# Substitutions in a minibinder against geranylgeranyl reductase

The target is a bacterial geranylgeranyl reductase, and the design is a 67-residue helical minibinder. The binding site combines strands bearing mostly small or nonpolar side chains, the loops around them, and the start of a helix that presents an arginine.

Target sequence: MEQCEVLIVGAGPAGATCARVLAHWGISVVLMDRDQFPRDKPCAGWITPSVLETLRIDPAQYRRGRELQEIRQFHAGLMFGRQNRFDFGTTVSYAIRRREFDHYLLLHNKSRTILGEEVRSLERTPDGWLVNGRIRARLVVGAGGHHCPVARVLGAKPAQEEPIAAVVAEFQLDPGELANSPLAPGHTSLSFLEDVKGYGWLVRKGTTLNVGLGVLGGAELRSRLAAYLEHLRKCGALPGTAELPFKGHAYLPFRAGNGRRIVGDRALVIGDAAGLAYPESGEGILPAIESAILAAQAILCASSDYRPRWLEPYATAVAERFAVAAGPVHRLGLPAPVQRLGTRLLLGNSWLTRHLVLDRWFLHREQRPLVPRALPE

Starting binder: MDIDKEYPSREELSRDVRAGAREYAARKGKTLTDDQVEDAAFAFLIFRDDGGLPDSFDLFAKQVLGI

Backbone model:
Amino acid sequence: MEQCEVLIVGAGPAGATCARVLAHWGISVVLMDRDQFPRDKPCAGWITPSVLETLRIDPAQYRRGRELQEIRQFHAGLMFGRQNRFDFGTTVSYAIRRREFDHYLLLHNKSRTILGEEVRSLERTPDGWLVNGRIRARLVVGAGGHHCPVARVLGAKPAQEEPIAAVVAEFQLDPGELANSPLAPGHTSLSFLEDVKGYGWLVRKGTTLNVGLGVLGGAELRSRLAAYLEHLRKCGALPGTAELPFKGHAYLPFRAGNGRRIVGDRALVIGDAAGLAYPESGEGILPAIESAILAAQAILCASSDYRPRWLEPYATAVAERFAVAAGPVHRLGLPAPVQRLGTRLLLGNSWLTRHLVLDRWFLHREQRPLVPRALPE
Amino acid sequence: MDIDKEYPSREELSRDVRAGAREYAARKGKTLTDDQVEDAAFAFLIFRDDGGLPDSFDLFAKQVLGI
């Protein structure tokens, strides 16, 4: 019977970060994931510079064998409408390949790691949990994404909000495609749906292209993707008519006051399992990392007493940290034509697009990086 | 359609989702296009695989079809 103090379900950015912090401070950790690594993850792969700062990652070291594409400009506008270019004059974001990034974070983790084994059972014991009938843990941390088994055990249902469904393809451009591409490395496009239910993106990362579309409730996702790709091909932004390797992903964006339970008896959830993706952009990497650090700090302060009262500081810290990220743009119950007009006015104004859409919603330039005392220097 | 039913293949699941979507629309007095039916099946598989399905098929169908 294997034993640990903390078992973490999911070895993505949230789980790997949580494990790294806890192991650094001497906590016995088992990190589990259903997949072998490296593995693909459907994601545009944008990270703010604060991700690297928070994780204390040297960009030069990371680039040795991995893509870290600097992004210095955005194109943004309505899908099928005019796209406006916004030049920042400096690096405001990075694009990574999740296969490389997630694996990098995992390799910098010294905890006992079990890959290729899904957590299929979580049984309560007097002092914790029995996982898969073979691993005893005093605390379980759910970092397994939207449908994490720890979130399910907590009864952490989504509030009253619909999930977002997204589809992503990331692929290498061949030499002919590279020679004929009108897109430079670092090209980044955001194409918003008129009904305000989502947006499509296109990102050039070195010699790799990433294209995708995310839509609230998944409404017409397949048909909207087909139209978006046809448009991109007609514009010359997307090569050929070859079938692209699209993969699906679902998540529930964060909303303050949603009543989601993220702490329970000897249990808590982080990252997408806690529904912390930014509501406007759908970005989940920074919230995954920050919630992992906040959770690790709360776990350390609990001093091996994982009753809910001693884990509640985590829920408080999450609420305080992400209340600023929860924008005021949730629906006011306005009719659809009014919403479409508002979207056209917003995206037709360069100042509003730059400062509200890009700087605030996508780049988080007004948000201070979390300064972790628990991470090793 | 029983949203929790297990299926031996994705093709069998997808077939039942398409039929369920058409049945739901019929109960609402509507006829779906083939594209609407395929859109529903596409979204269902994403939510089923990654989470986010509502408690019943009717709730899912209302969400994805808007009827």

All structures and binding effects here come from computation, and only experiments could confirm them.

In the starting model, binder helix 2 supplies most of the interface, running from target R222 at one end to target H249 and A250 at the other. Each step makes one substitution in the parent sequence, meaning the best design so far, and is compared with that parent.

## Step 1: V64→N

Predicted affinity rises with V64→N in binder helix 3. The valine only grazes the target loop from G217 to E220, whereas the asparagine hydrogen bonds to the backbone of G217 and G218. Glycines leave their backbone accessible, so a small amide is a plausible match for this surface.

There is some trade-off: binder Q63 gives up its hydrogen bond and packing with target G217, and binder F47 loses contact with target G218. The balance is still favorable, and N64 joins the parent sequence.

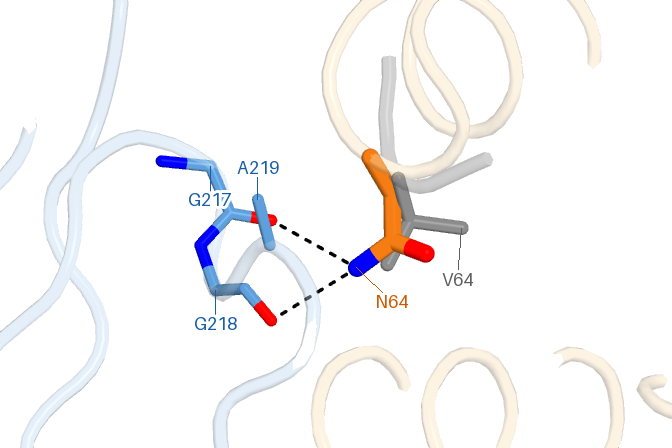
V64→N beside target G217, G218 and A219, with the old side chain in gray, the new one in orange and target residues in blue. Each close-up shows one of several predicted models, with close polar atoms joined by dashes; a bond that most other predictions lack is treated as absent in the text.

## Step 2: L53→E

Computed binding goes down with L53→E, in the binder loop after helix 2. Both residues make a backbone hydrogen bond to target K157, so the contacts do not explain the drop. A glutamate near a lysine can look attractive, but no salt bridge appears in the model. The parent keeps L53.

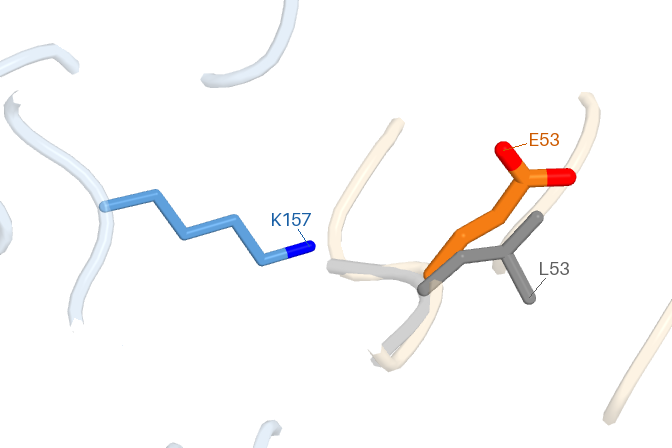
L53→E shown with target K157.

## Step 3: D39→A

D39→A, in binder helix 2, is expected to hurt badly. The aspartate forms a salt bridge with target R222, hydrogen bonds to the side chain and backbone of target S223, and rests against target E220. Alanine retains only the E220 contact. Binder D35 also loses its salt bridge and backbone hydrogen bond to R222.

A carboxylate suits the start of a helix, where backbone NH groups need partners, and here it has an arginine close by as well. Removing it probably unsettles the whole polar cluster. D39 stays.

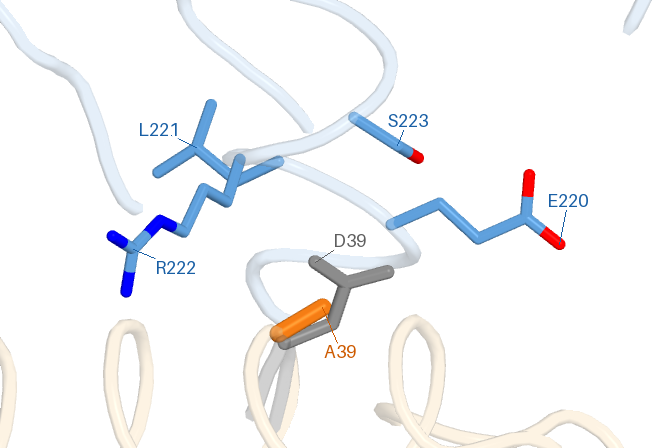
D39→A next to target E220, L221, R222 and S223.

## Step 4: R48→E

Predicted binding is about the same after R48→E in binder helix 2. Either side chain merely brushes target H147, which may be why even a charge reversal matters so little. The substitution is not carried forward.

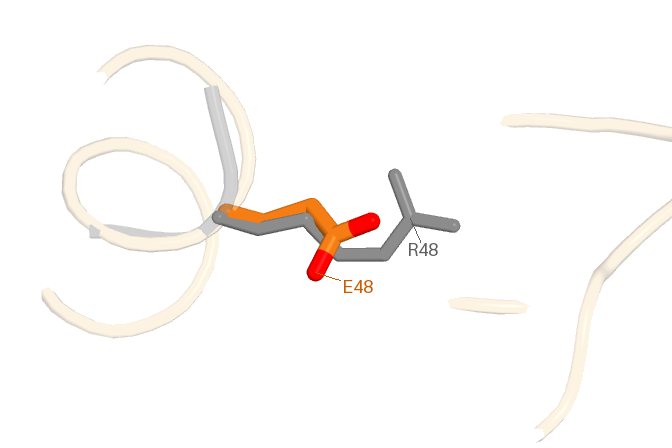
R48→E, with no target residue near enough to be drawn.

## Step 5: G52→M

With G52→M, in the loop following binder helix 2, predicted binding is stronger. Glycine makes only glancing contact with target H146, P163 and L252. Methionine settles against all of these and also reaches target A250 and Y251.

The likely explanation is that a long, flexible, nonpolar side chain covers a largely hydrophobic patch that glycine leaves unused. M52 joins N64 in the parent sequence.

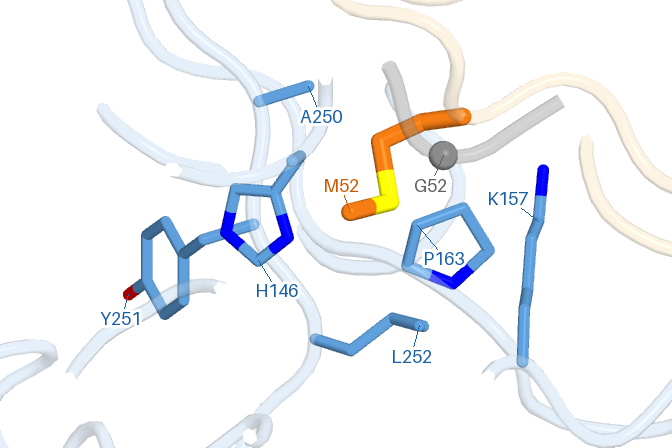
G52→M among target H146, K157, P163, A250, Y251 and L252.

## Step 6: A19→E

A19→E in binder helix 1 leaves computed binding essentially unchanged. Neither residue has a persistent contact with the target. Elsewhere, binder D50 picks up a backbone hydrogen bond to target H147, without evident benefit. The parent retains A19.

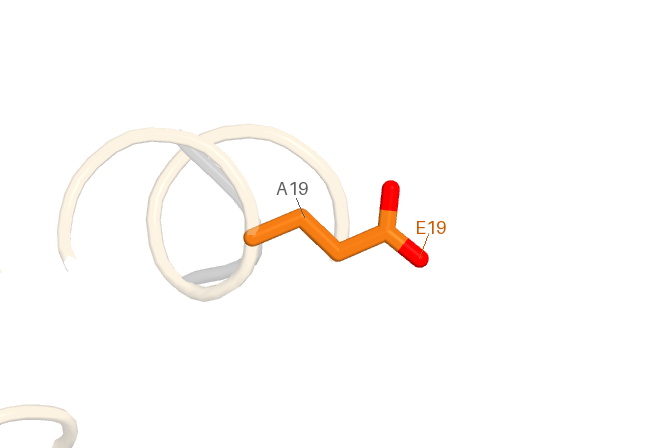
A19→E, with no target residue within drawing range.

## Step 7: F47→P

Predicted affinity falls sharply with F47→P in binder helix 2. The phenylalanine lies across target P163, I164, A165, G217 and A250, and proline no longer reaches I164 or G217.

The disturbance spreads. Binder D50 stops packing against target A250, binder N64 loses its hydrogen bond to target G218, and binder D39 comes close to the similarly charged target E220. A new contact between binder L59 and target Q160 does not compensate. Proline lacks the backbone NH used in helical hydrogen bonding, so distortion of the helix may add to the lost packing. F47 stays.

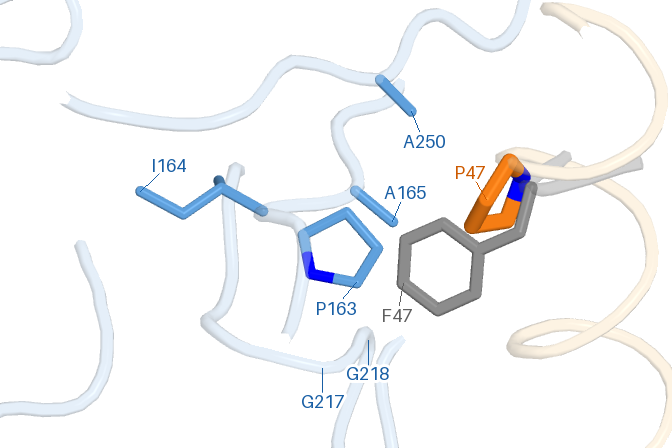
F47→P facing target P163, I164, A165, G217, G218 and A250.

## Step 8: L59→Y

Computed binding holds steady with L59→Y in binder helix 3. Leucine just skims target A159, while tyrosine leans on target Q160 and hydrogen bonds to the backbone of target E161. The added contacts bring no clear gain, perhaps because they replace similar interactions with water. The parent keeps leucine.

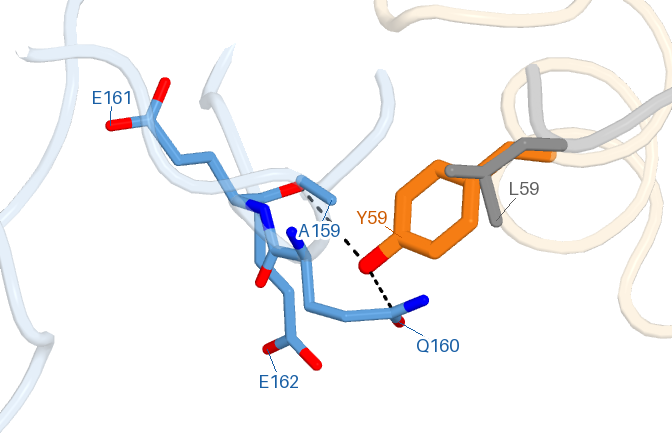
L59→Y alongside target A159, Q160, E161 and E162.

## Step 9: F47→L

F47→L makes little difference to predicted affinity. Leucine preserves this helix 2 position's packing against target P163 and A165, but gives up I164, G217 and A250.

That helps interpret step 7. Leucine also sheds contacts and is tolerated, so the aromatic ring appears dispensable, and proline's large penalty more likely comes from its effect on the backbone. With no gain from leucine, F47 remains.

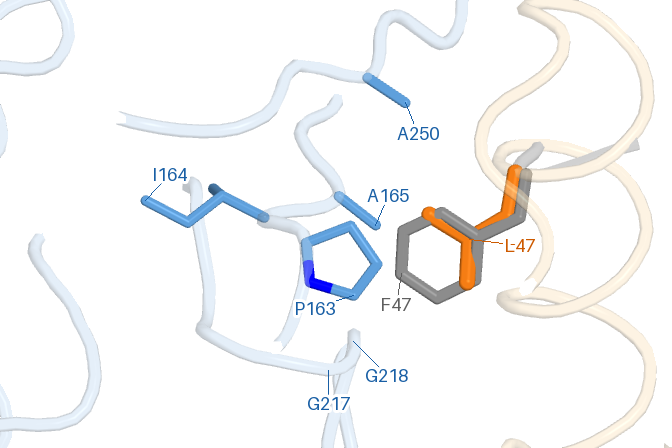
F47→L shown with target P163, I164, A165, G217, G218 and A250.

## Step 10: A40→F

A40→F is expected to neither help nor hurt. Although the position is on binder helix 2, neither side chain engages the target consistently. Binder D39 gains packing against target R222, while hydrogen bonds are lost from binder D50 to target H249 and from binder N64 to target G218. These indirect shifts have no clear net effect, and A40 is retained.

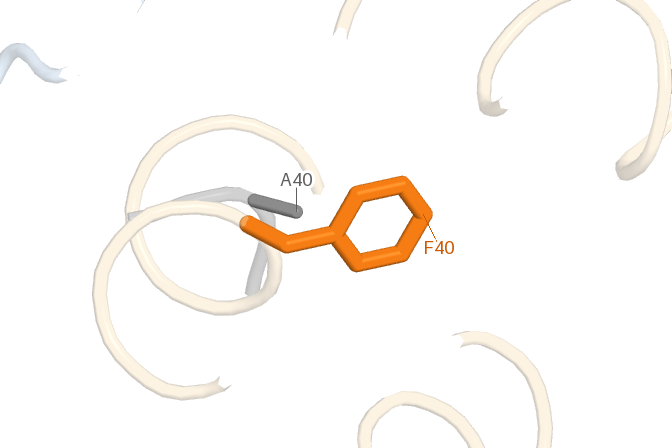
A40→F, with no target residue close enough to appear.

## Step 11: D55→E

Predicted binding barely moves with D55→E, in the binder loop before helix 3. Both acids sit against target A159, so the extra methylene changes neither the charge nor the partner. The parent keeps D55.

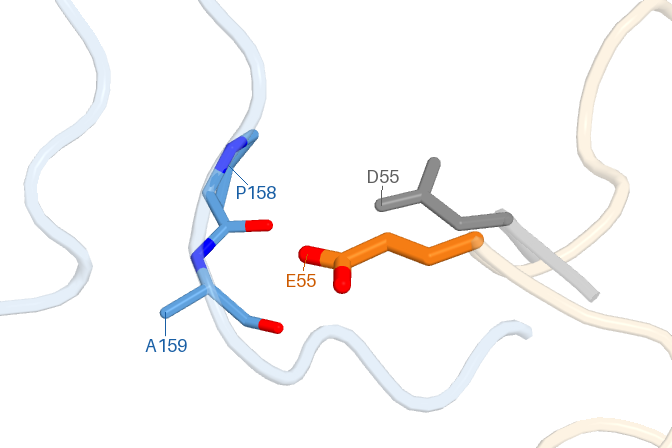
D55→E near target P158 and A159.

## Step 12: D49→N

In binder helix 2, D49→N is roughly neutral for computed binding. The backbone hydrogen bond to target H147 survives the change from acid to amide, suggesting that the negative charge is not needed here. The substitution is set aside.

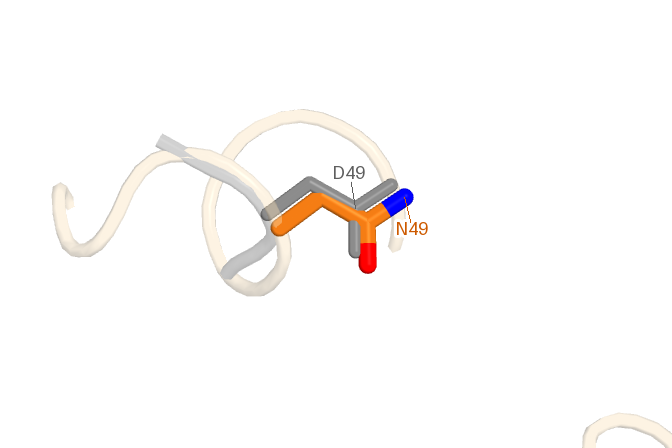
D49→N, with no target residue drawn.

## Step 13: L59→M

Predicted affinity stays level with L59→M in binder helix 3. Like leucine, methionine has only a marginal contact with target A159. Binder D50 gains a backbone hydrogen bond to target H147, as in step 6. Together with the tyrosine result, this suggests a permissive position at the edge of the interface. L59 stays.

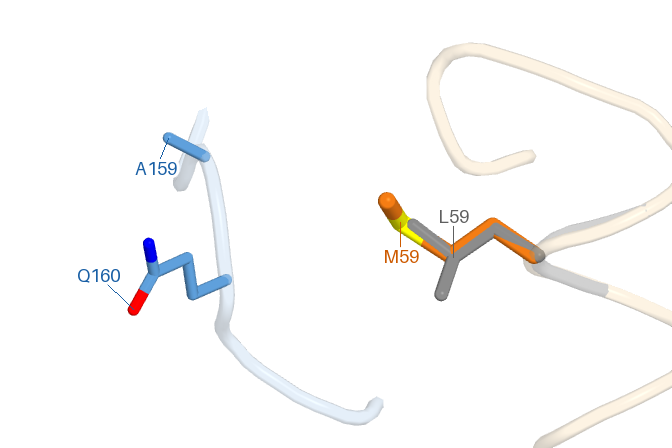
L59→M beside target A159 and Q160.

## Step 14: F42→K

Predicted binding is far weaker with F42→K in binder helix 2. Phenylalanine nestles against target V167, L221 and R222, and lysine keeps only R222. The penalty probably reflects the lost hydrophobic packing, along with the cost of placing a positive charge by a nonpolar patch and an arginine. F42 is kept.

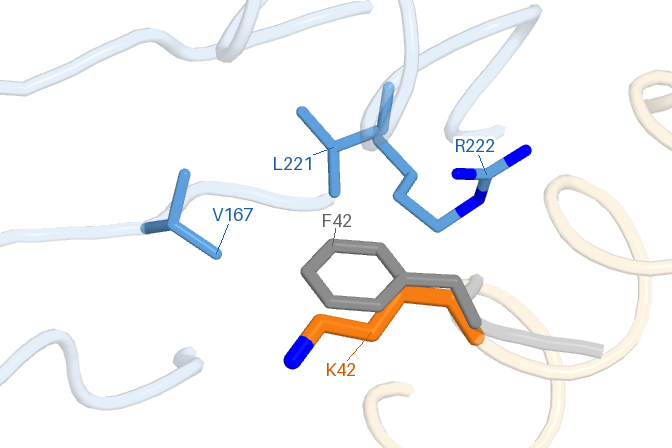
F42→K opposite target V167, L221 and R222.

## The final design: V64→N and G52→M

The best design carries V64→N and G52→M. Its predicted binding is much stronger than that of the starting binder, and its interface is modelled with confidence.

Final binder: MDIDKEYPSREELSRDVRAGAREYAARKGKTLTDDQVEDAAFAFLIFRDDGMLPDSFDLFAKQNLGI

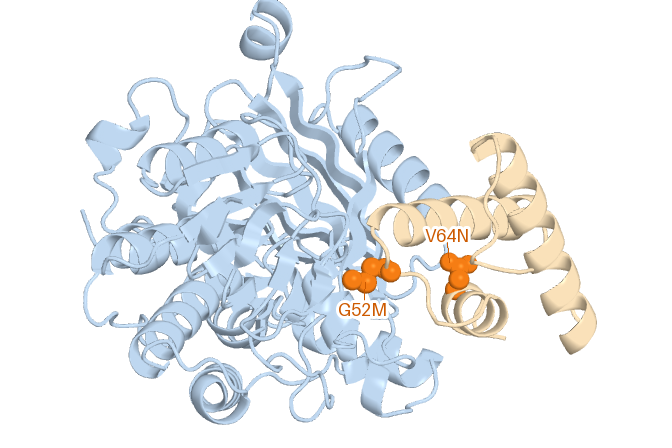
The final complex, with the target in pale blue, the binder in pale orange and the substituted side chains M52 and N64 as orange spheres.

## What this target wants from a binder

The predictions favor an intact helix 2 that combines polar and hydrophobic anchors. At binder position 39, they favor an aspartate facing target R222 and S223. At 42, they favor a bulky nonpolar residue against target V167 and L221, and at 47, either phenylalanine or leucine over target P163 and A165. Binder I46 and D50 also contact the target strands, but neither is substituted here.

Beyond that helix, predicted affinity benefits from a long nonpolar side chain at binder 52, reaching target Y251 and L252, and an amide at binder 64, pairing with the backbone of target G217 and G218.

The substitutions tried at binder 19, 40, 48, 49, 55 and 59 change little, even when they add contacts. The predictions argue against glutamate at 53, and much more strongly against removing the carboxylate at 39, putting lysine at 42 or introducing proline at 47.